The target is the tail fiber assembly protein from Enterobacter.

Target sequence: MPDKEYWAVTETSYRAVSGPDSLAEGETLVEGARPVIPYLDNLYTQQEQRTKADAIIESLQEAVDVDLASDDEKSRLLAWKRYRVLLSRVDLRAATPGWPTLPD

Starting minibinder sequence: SERKVLEEIAKIMKEKGVSEKFAEDFLKVASKNPQVLAAIGENLKNVKSIDVDPNGDLVFVKVTFKNGTILLFIIQEGDKVPIHIMLLPPANQ

Predicted complex (target, then binder):
């Protein structure tokens, strides 16, 4: 049997729940699509992308540090560092955040 | 228990350089927050990992559960310690 999608929602939070019996004090039940709280969703997106960038930069920086990085790896390191800087400057409260383009 | 999960989060917060005062304030606020307790309690025995990442005046806590459920706390430094919650089901069902 497919599960109905239910969400327990406050002004600042949402969590997937199994049904109305799972609500905590102050929560409103929403059925269907995942709720949208733009600032919260944008914070989550920024954090996920920062974590990805950090891991890639750490790996590339290690190669540079031990003098084993190719020219391509050095270029990628700069591109990912630039991406991380731009990511940190995104206006998270904007209706359409200006997310930087992922490096290749 | 929910309390034990919150204590582990506070411990990791301190390991990552969050002040002891803020980590203790978080524990006080979170342990009385019905949404926090409900979010943790629903998946209490299924915790796989806890990742804490301080970023300025925010602390991101990501609890990953064995079934792929993700619980995110976004915690703001301040006297009230506001806590934002996202609990997301596994992406692939």
């Amino acid at each position: 049997m497919p599960d109905k999608e239910y969400w327990a929602v406050t002004e600042t939070s949402y969590r997937a729940v199994s049904g109305p019996d799972s609500l905590a004090e102050g929560e409103t039940l929403v059925e269907g699509a995942r709720p949208v709280i733009p600032y919260l969703d944008n914070l989550y997106t920024q954090q996920e992308q920062r974590t990805k960038a950090d891991a890639i930069i750490e790996s590339l920086q290690e190669a540079v540090d031990v003098d084993l990085a190719s020219d391509d790896e050095k270029s990628r390191l700069l591109a990912w560092k630039r991406y991380r800087v731009l990511l940190s400057r995104v206006d998270l409260r904007a209706a359409t955040p200006g997310w930087p383009t992922l490096p290749d | 228990s929910e309390r034990k999960v919150l204590e582990e989060i506070a411990k990791i917060m301190k390991e990552k350089g969050v002040s002891e005062k803020f980590a203790e304030d978080f524990l006080k606020v979170a342990s009385k927050n019905p949404q926090v307790l409900a979010a943790i309690g629903e998946n209490l025995k299924n915790v796989k990992s806890i990742d804490v990442d301080p970023n300025g005046d925010l602390v991101f806590v990501k609890v990953t559960f064995k079934n792929g459920t993700i619980l995110l706390f976004i915690i703001q430094e301040g006297d009230k310690v506001p806590i934002h919650i996202m609990l997301l089901p596994p992406a692939n069902q």

Every structure here is computed, and every statement about binding is a prediction from the modeled interface, not a measurement.

## Round 1: E8K, I85A

The starting binder, our first template, receives E8K and I85A. Computed binding goes down sharply, and the variant cannot be placed reliably on the target. E8, in helix 1, has no lasting target contact, whereas the backbone of I85, in strand 4, hydrogen-bonds to target S13 and Y14. I85A is thus the likelier cause. The template is unchanged.

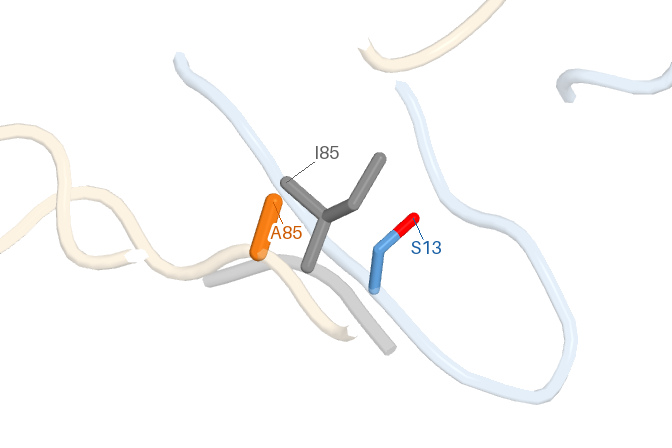
I85A beside target S13, with the old side chain in gray, the new one in orange and the target in blue. In every panel, a dashed line is a polar contact in that particular model; the description keeps to bonds found in a majority of the models.

## Round 2: P89R

P89R, in strand 4, is predicted to strengthen binding. Proline rests against target W7 and A16; arginine keeps A16, reaches V17 and hydrogen-bonds to S18, while binder N92 takes up the contact with W7. A longer side chain able to donate hydrogen bonds plausibly explains the gain. This variant becomes the template.

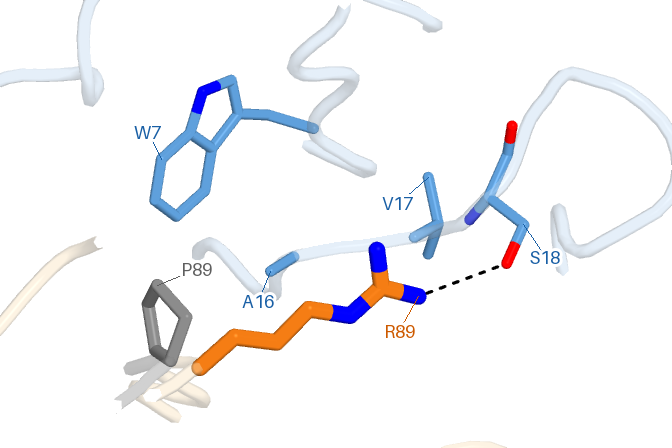
P89R with target W7, A16, V17 and S18.

## Round 3: M13L, L87R

Together, M13L and L87R are predicted to be severely damaging and are discarded. No dependable complex emerges. M13 has no steady target contact, but L87 pairs its backbone with target Y14 and A16 and lies against R15. A second arginine beside R15 may be repelled, although M13L could also disturb the binder's fold.

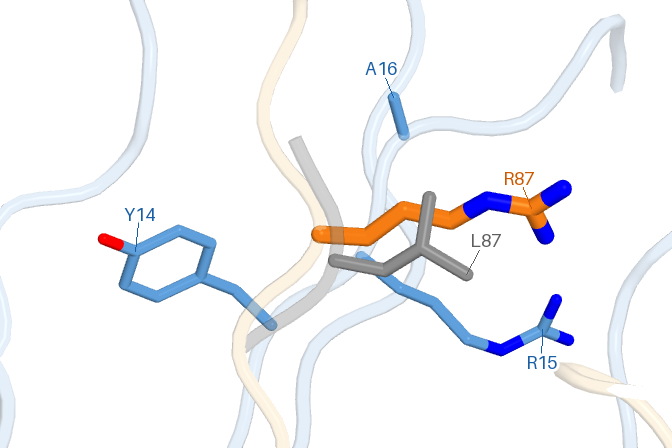
L87R with target Y14, R15 and A16.

## Round 4: F60Q, L88V, N92L

With F60Q, L88V and N92L, computed binding falls steeply and the binder's placement becomes uncertain. In the template, which stays, F60 covers target L43 and Q47, L88 meets W7 and R34, and N92 touches W7 and hydrogen-bonds to E5 and R34. Lost nonpolar surface or lost hydrogen bonding could each be responsible.

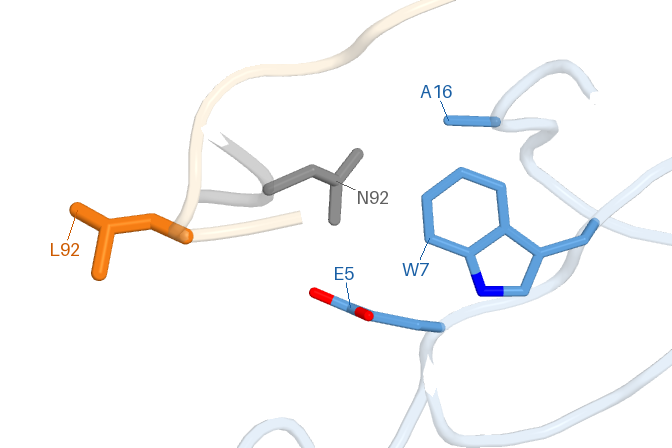
N92L, superimposed on the template's pose, with target E5, W7 and A16.

## Round 5: N55F, L87A

The pair N55F and L87A is predicted to be advantageous, and both are carried forward. In strand 1, F55 trades hydrogen bonds with target Q47 and R50 for packing against R50, whose flat charged group suits an aromatic neighbor. Binder D53 gains a salt bridge to R50, while N92 loses its bond to target E5. A87 preserves leucine's contacts, suggesting that bulk is unnecessary there. Neither mutation can be credited alone.

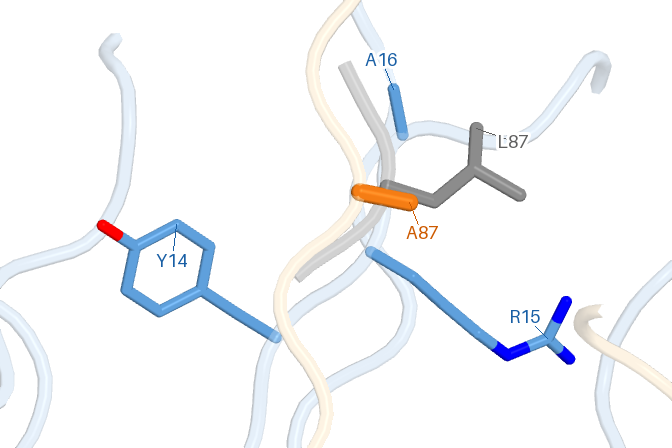
L87A with target Y14, R15 and A16.

## Round 6: I85A

On its own, I85A is predicted to weaken binding greatly, leaving no trustworthy bound arrangement. Isoleucine lies against target S13 and R15 while its backbone bonds to S13 and Y14. Alanine has the same backbone groups, so the branched, strand-favoring side chain probably holds this particular pairing in place. The template keeps I85.

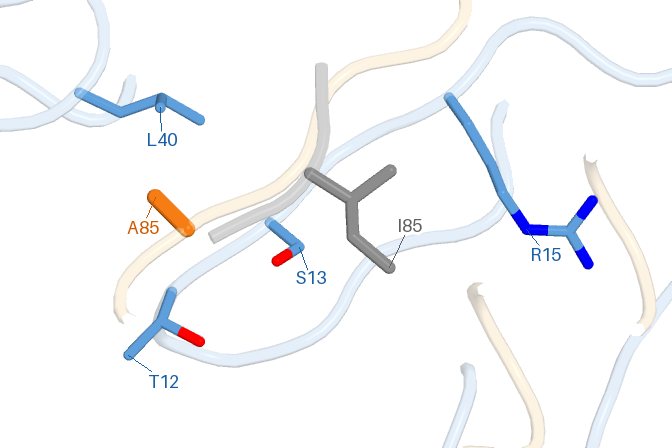
I85A, overlaid on the template's pose, with target T12, S13, R15 and L40.

## Round 7: E42F, I85A

Combining E42F with I85A sends computed binding far down, and neither is kept. E42, in helix 3, hydrogen-bonds to target S18 and S22; phenylalanine cannot, and finds no stable partner. A85 only grazes target T12 and L40. Further along strand 4, A87 loses its backbone bond to target A16 and L88 leaves W7, as though the strand is loosening.

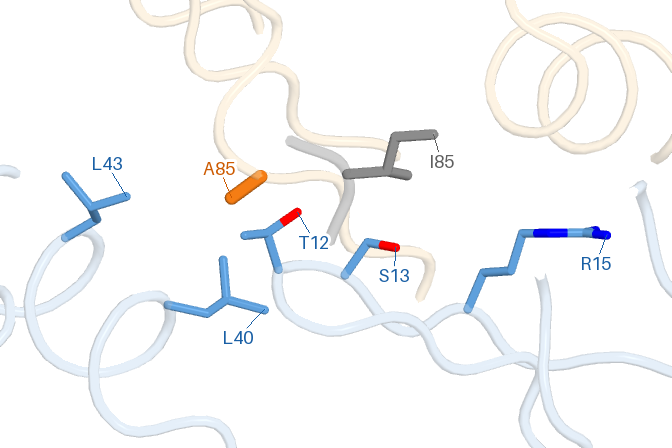
I85A with target T12, S13, R15, L40 and L43.

## Round 8: E42D, A87K

E42D and A87K are predicted to weaken binding, so the template stands. The shorter D42 gives up target S18 and S22 for a salt bridge with R15. K87 retains the backbone pairing but brings a positive charge beside that same arginine. Either the lost hydrogen bonds or charge repulsion could outweigh the new bridge.

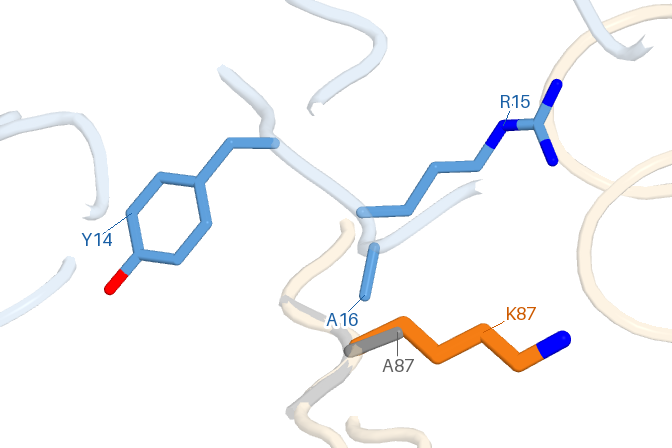
A87K with target Y14, R15 and A16.

## Round 9: A39E, I85Y

A39E with I85Y is predicted to be highly damaging and is set aside. E39, in helix 3, forms a salt bridge with target R15, but Y85 loses isoleucine's backbone bonds and merely brushes target T12 and L40. The binder shifts, separating F60 from target L43 and L88 from R34. The large ring seems a poor substitute for isoleucine in this pairing.

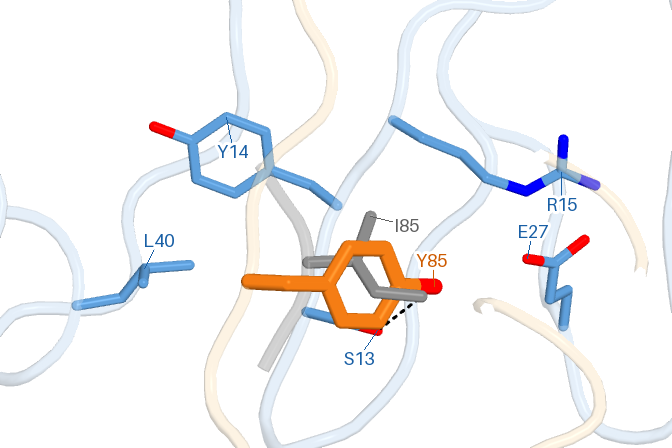
I85Y with target S13, Y14, R15, E27 and L40.

## Round 10: A39V, I85G

Computed binding drops heavily with A39V and I85G, and no reliable complex is obtained. A39 has only marginal contact with target R15, so suspicion falls on glycine, which removes the packing against target S13 and R15 and makes the strand more flexible. Both mutations are dropped.

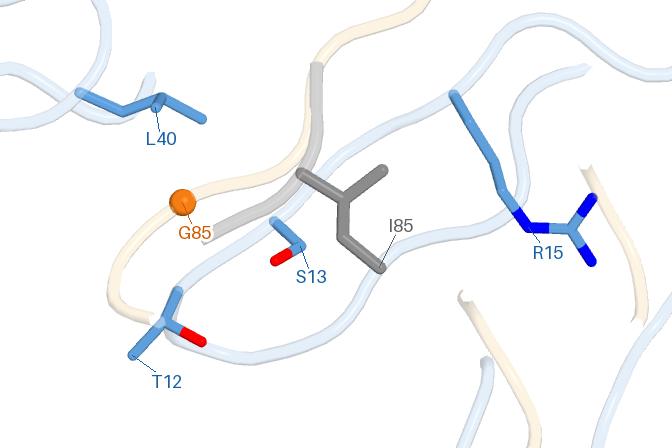
I85G, superimposed on the template's pose, with target T12, S13, R15 and L40.

## Round 11: D53F, L88M

D53F and L88M bring a large predicted loss of binding and are not retained. D53 hydrogen-bonds to target Q47 and pairs its charge with R50, and phenylalanine can do neither. M88 still meets target W7 and R34 but loses Y44. Removing the carboxylate is the more obvious chemical cost, though the two effects are not separated.

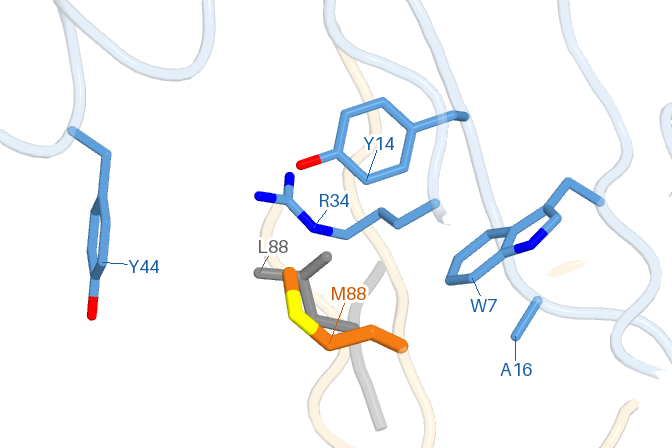
L88M with target W7, Y14, A16, R34 and Y44.

## Round 12: F60H, I83S

F60H plus I83S is predicted to weaken binding substantially, leaving the template as it is. In strand 2, the smaller, more polar H60 keeps target L43 but loses Q47. The loop residue S83 gains a backbone hydrogen bond to target T12, yet binder I85 lets go of S13 and binder D53 of Q47. These neighboring losses may cost more than the new contacts supply.

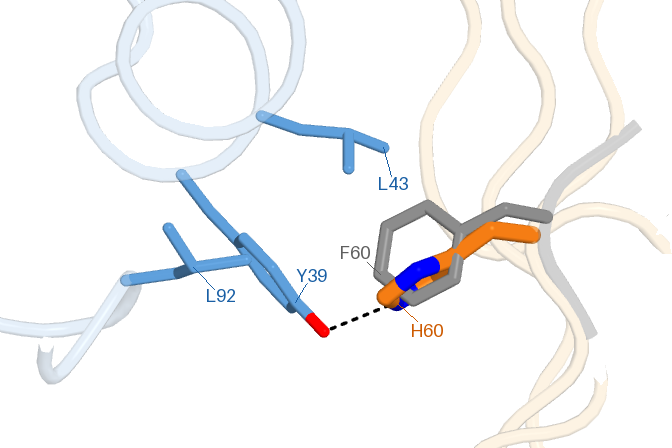
F60H with target Y39, L43 and L92, the old binder overlaid on the new pose.

## Round 13: L58Q, F60Y, I85A

When L58Q, F60Y and I85A are combined, computed binding goes far down. The binder moves: A85 now lies against target Y39 and L40, Y60 hydrogen-bonds to Q46, and F55 reaches target R84 and L87. Q58 makes only glancing contacts. These gains apparently cannot replace the backbone bonds at position 85 and the bond from D53 to target Q47. The variant is rejected.

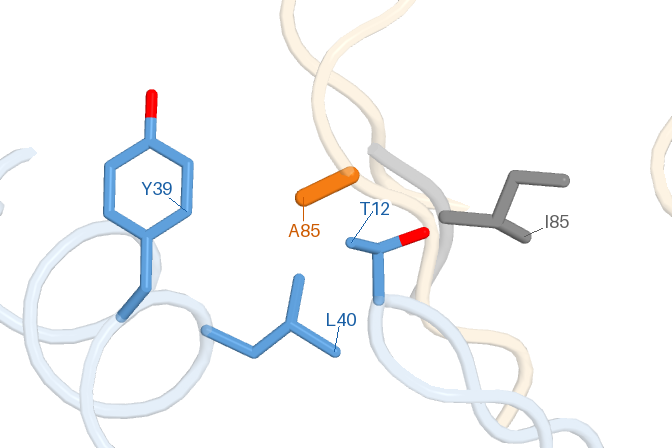
I85A with target T12, Y39 and L40, the old binder overlaid on the new pose.

## Round 14: E2K, V18L, L88Q

The combination E2K, V18L and L88Q is predicted to be very damaging and is discarded. Positions 2 and 18 have no persistent target contact before or after. L88 sits among target W7, R34 and Y44, whereas Q88 keeps only W7, and binder R89 loses A16. This partly aromatic patch appears to prefer leucine to a polar amide.

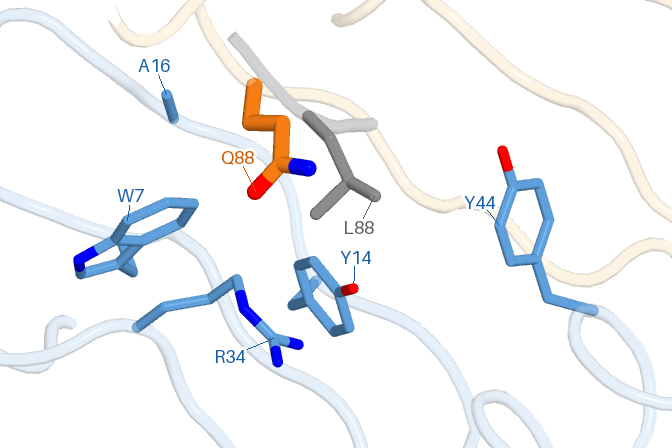
L88Q with target W7, Y14, A16, R34 and Y44.

## Round 15: L71D, H84T, I85A

With L71D, H84T and I85A, computed binding goes up, and the variant becomes the template. The binder settles into a different position. In strand 3, D71 hydrogen-bonds to target Y44, where leucine had no steady contact. T84 exchanges histidine's contacts with target T12 for hydrogen bonds to Y39 and R93, and A85 also rests against Y39.

Strand 4 has slipped along its partner, so that L88, in place of A87, pairs with target Y14 and A16. I85A, predicted to be damaging alone, is probably accommodated because its companions support a new arrangement that no longer relies on isoleucine.

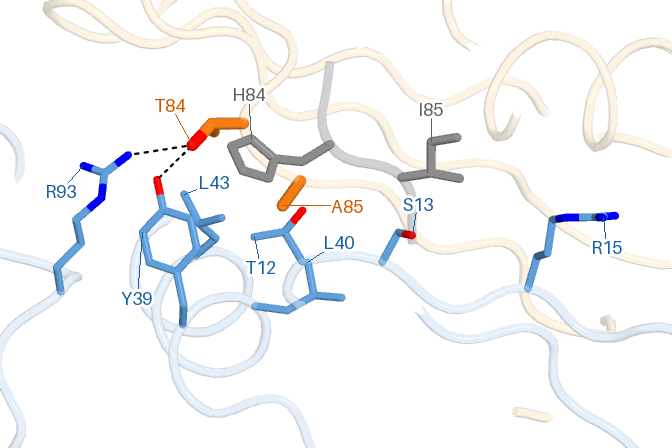
H84T and I85A with target T12, S13, R15, Y39, L40, L43 and R93.

## Round 16: F55N, R89P

F55N and R89P restore two starting residues and are predicted to weaken binding drastically, with no credible placement of the binder. In the template, F55 contacts target Q46, R50, R84, L87 and S88, while R89 hydrogen-bonds to Y14 and lies along R34 and Y44. The smaller residues probably cannot span these surfaces. F55 and R89 stay.

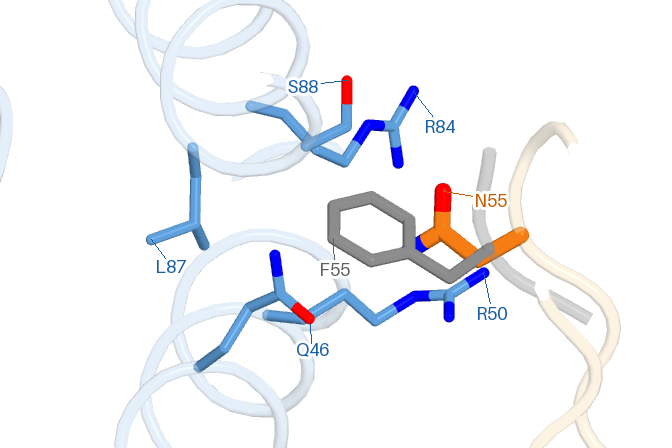
F55N, superimposed on the template's pose, with target Q46, R50, R84, L87 and S88.

## Round 17: F55N, L88Y

Pairing F55N with L88Y lowers computed binding, and the template is kept. N55 hydrogen-bonds to target Q47 and touches R50 but abandons the rest of phenylalanine's patch. Y88 preserves the backbone pairing and adds packing against target A16, while binder T84 loses its bonds to Y39 and R93. The missing ring at 55 is a likely cause, although L88Y may contribute.

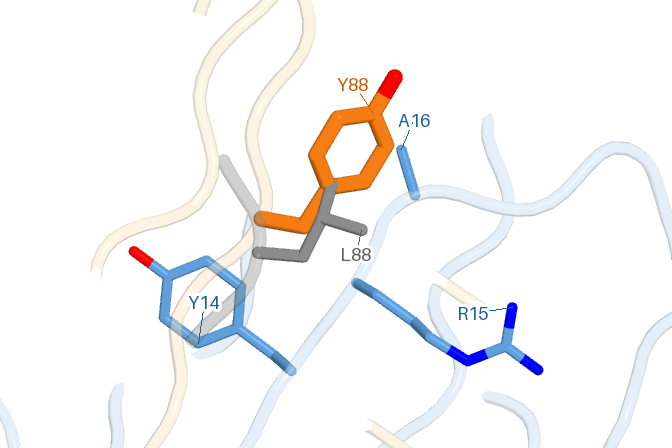
L88Y with target Y14, R15 and A16.

## Round 18: F60Y, I83V

F60Y and I83V are predicted to be advantageous, and both are adopted. Their own contacts do not explain why: Y60 meets target Q47 as phenylalanine does, and neither residue at 83 holds a target contact. The benefit may be indirect, since binder E77 gains a salt bridge with target R93 and binder D53 is no longer close to the like-charged target D54.

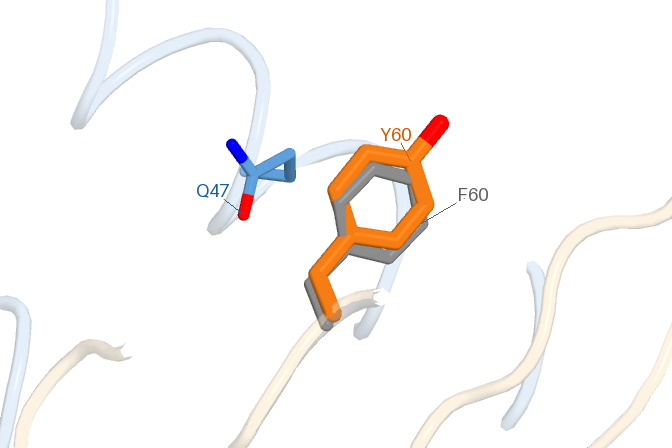
F60Y with target Q47.

## The resulting design

The round 18 variant is the best overall, with predicted binding far stronger than at the start. It carries N55F, F60Y, L71D, I83V, H84T, I85A, L87A and P89R, and its interface is modeled with confidence.

Final sequence: SERKVLEEIAKIMKEKGVSEKFAEDFLKVASKNPQVLAAIGENLKNVKSIDVDPFGDLVYVKVTFKNGTIDLFIIQEGDKVPVTAMALRPANQ

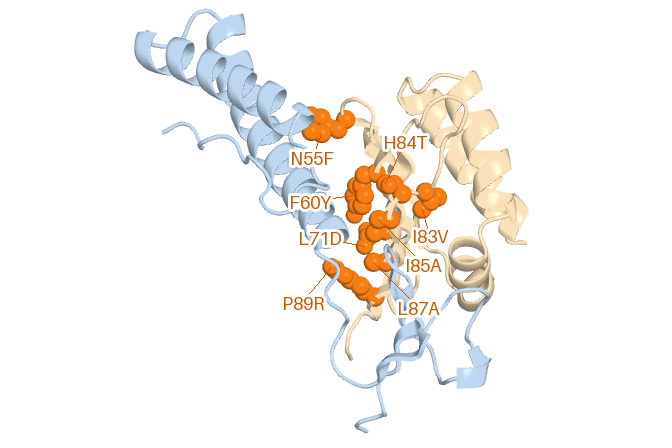
The final complex, with the target in pale blue, the binder in pale orange and side chains that differ from the start as orange spheres.

## What this target wants

The predictions favor a binder strand that pairs with the target backbone at T12, Y14 and A16, here through M86 and L88. Around it they favor small residues at 85 and 87 against target Y39 and Y14, hydrogen-bonding side chains at 84 for Y39 and R93 and at 71 for Y44, and a long arginine at 89.

On the target's helices, the favored pattern is an acid at binder position 53 for Q47 and R50, a broad aromatic ring at 55, and another at 60 against Q47. Binder F73 covers target L40, L43 and Y44, while binder E42 and E77 complement target R15 and R93.

Mostly on the evidence of combined mutations, the predictions discourage removing the acid at 53 or the ring at 55, placing glutamine or histidine at 60, setting a positive charge beside target R15, or replacing L88. Position 85 depends on context: the original strand pairing favors isoleucine, and alanine appears in an improved design only alongside D71 and T84, with the strand in its new position.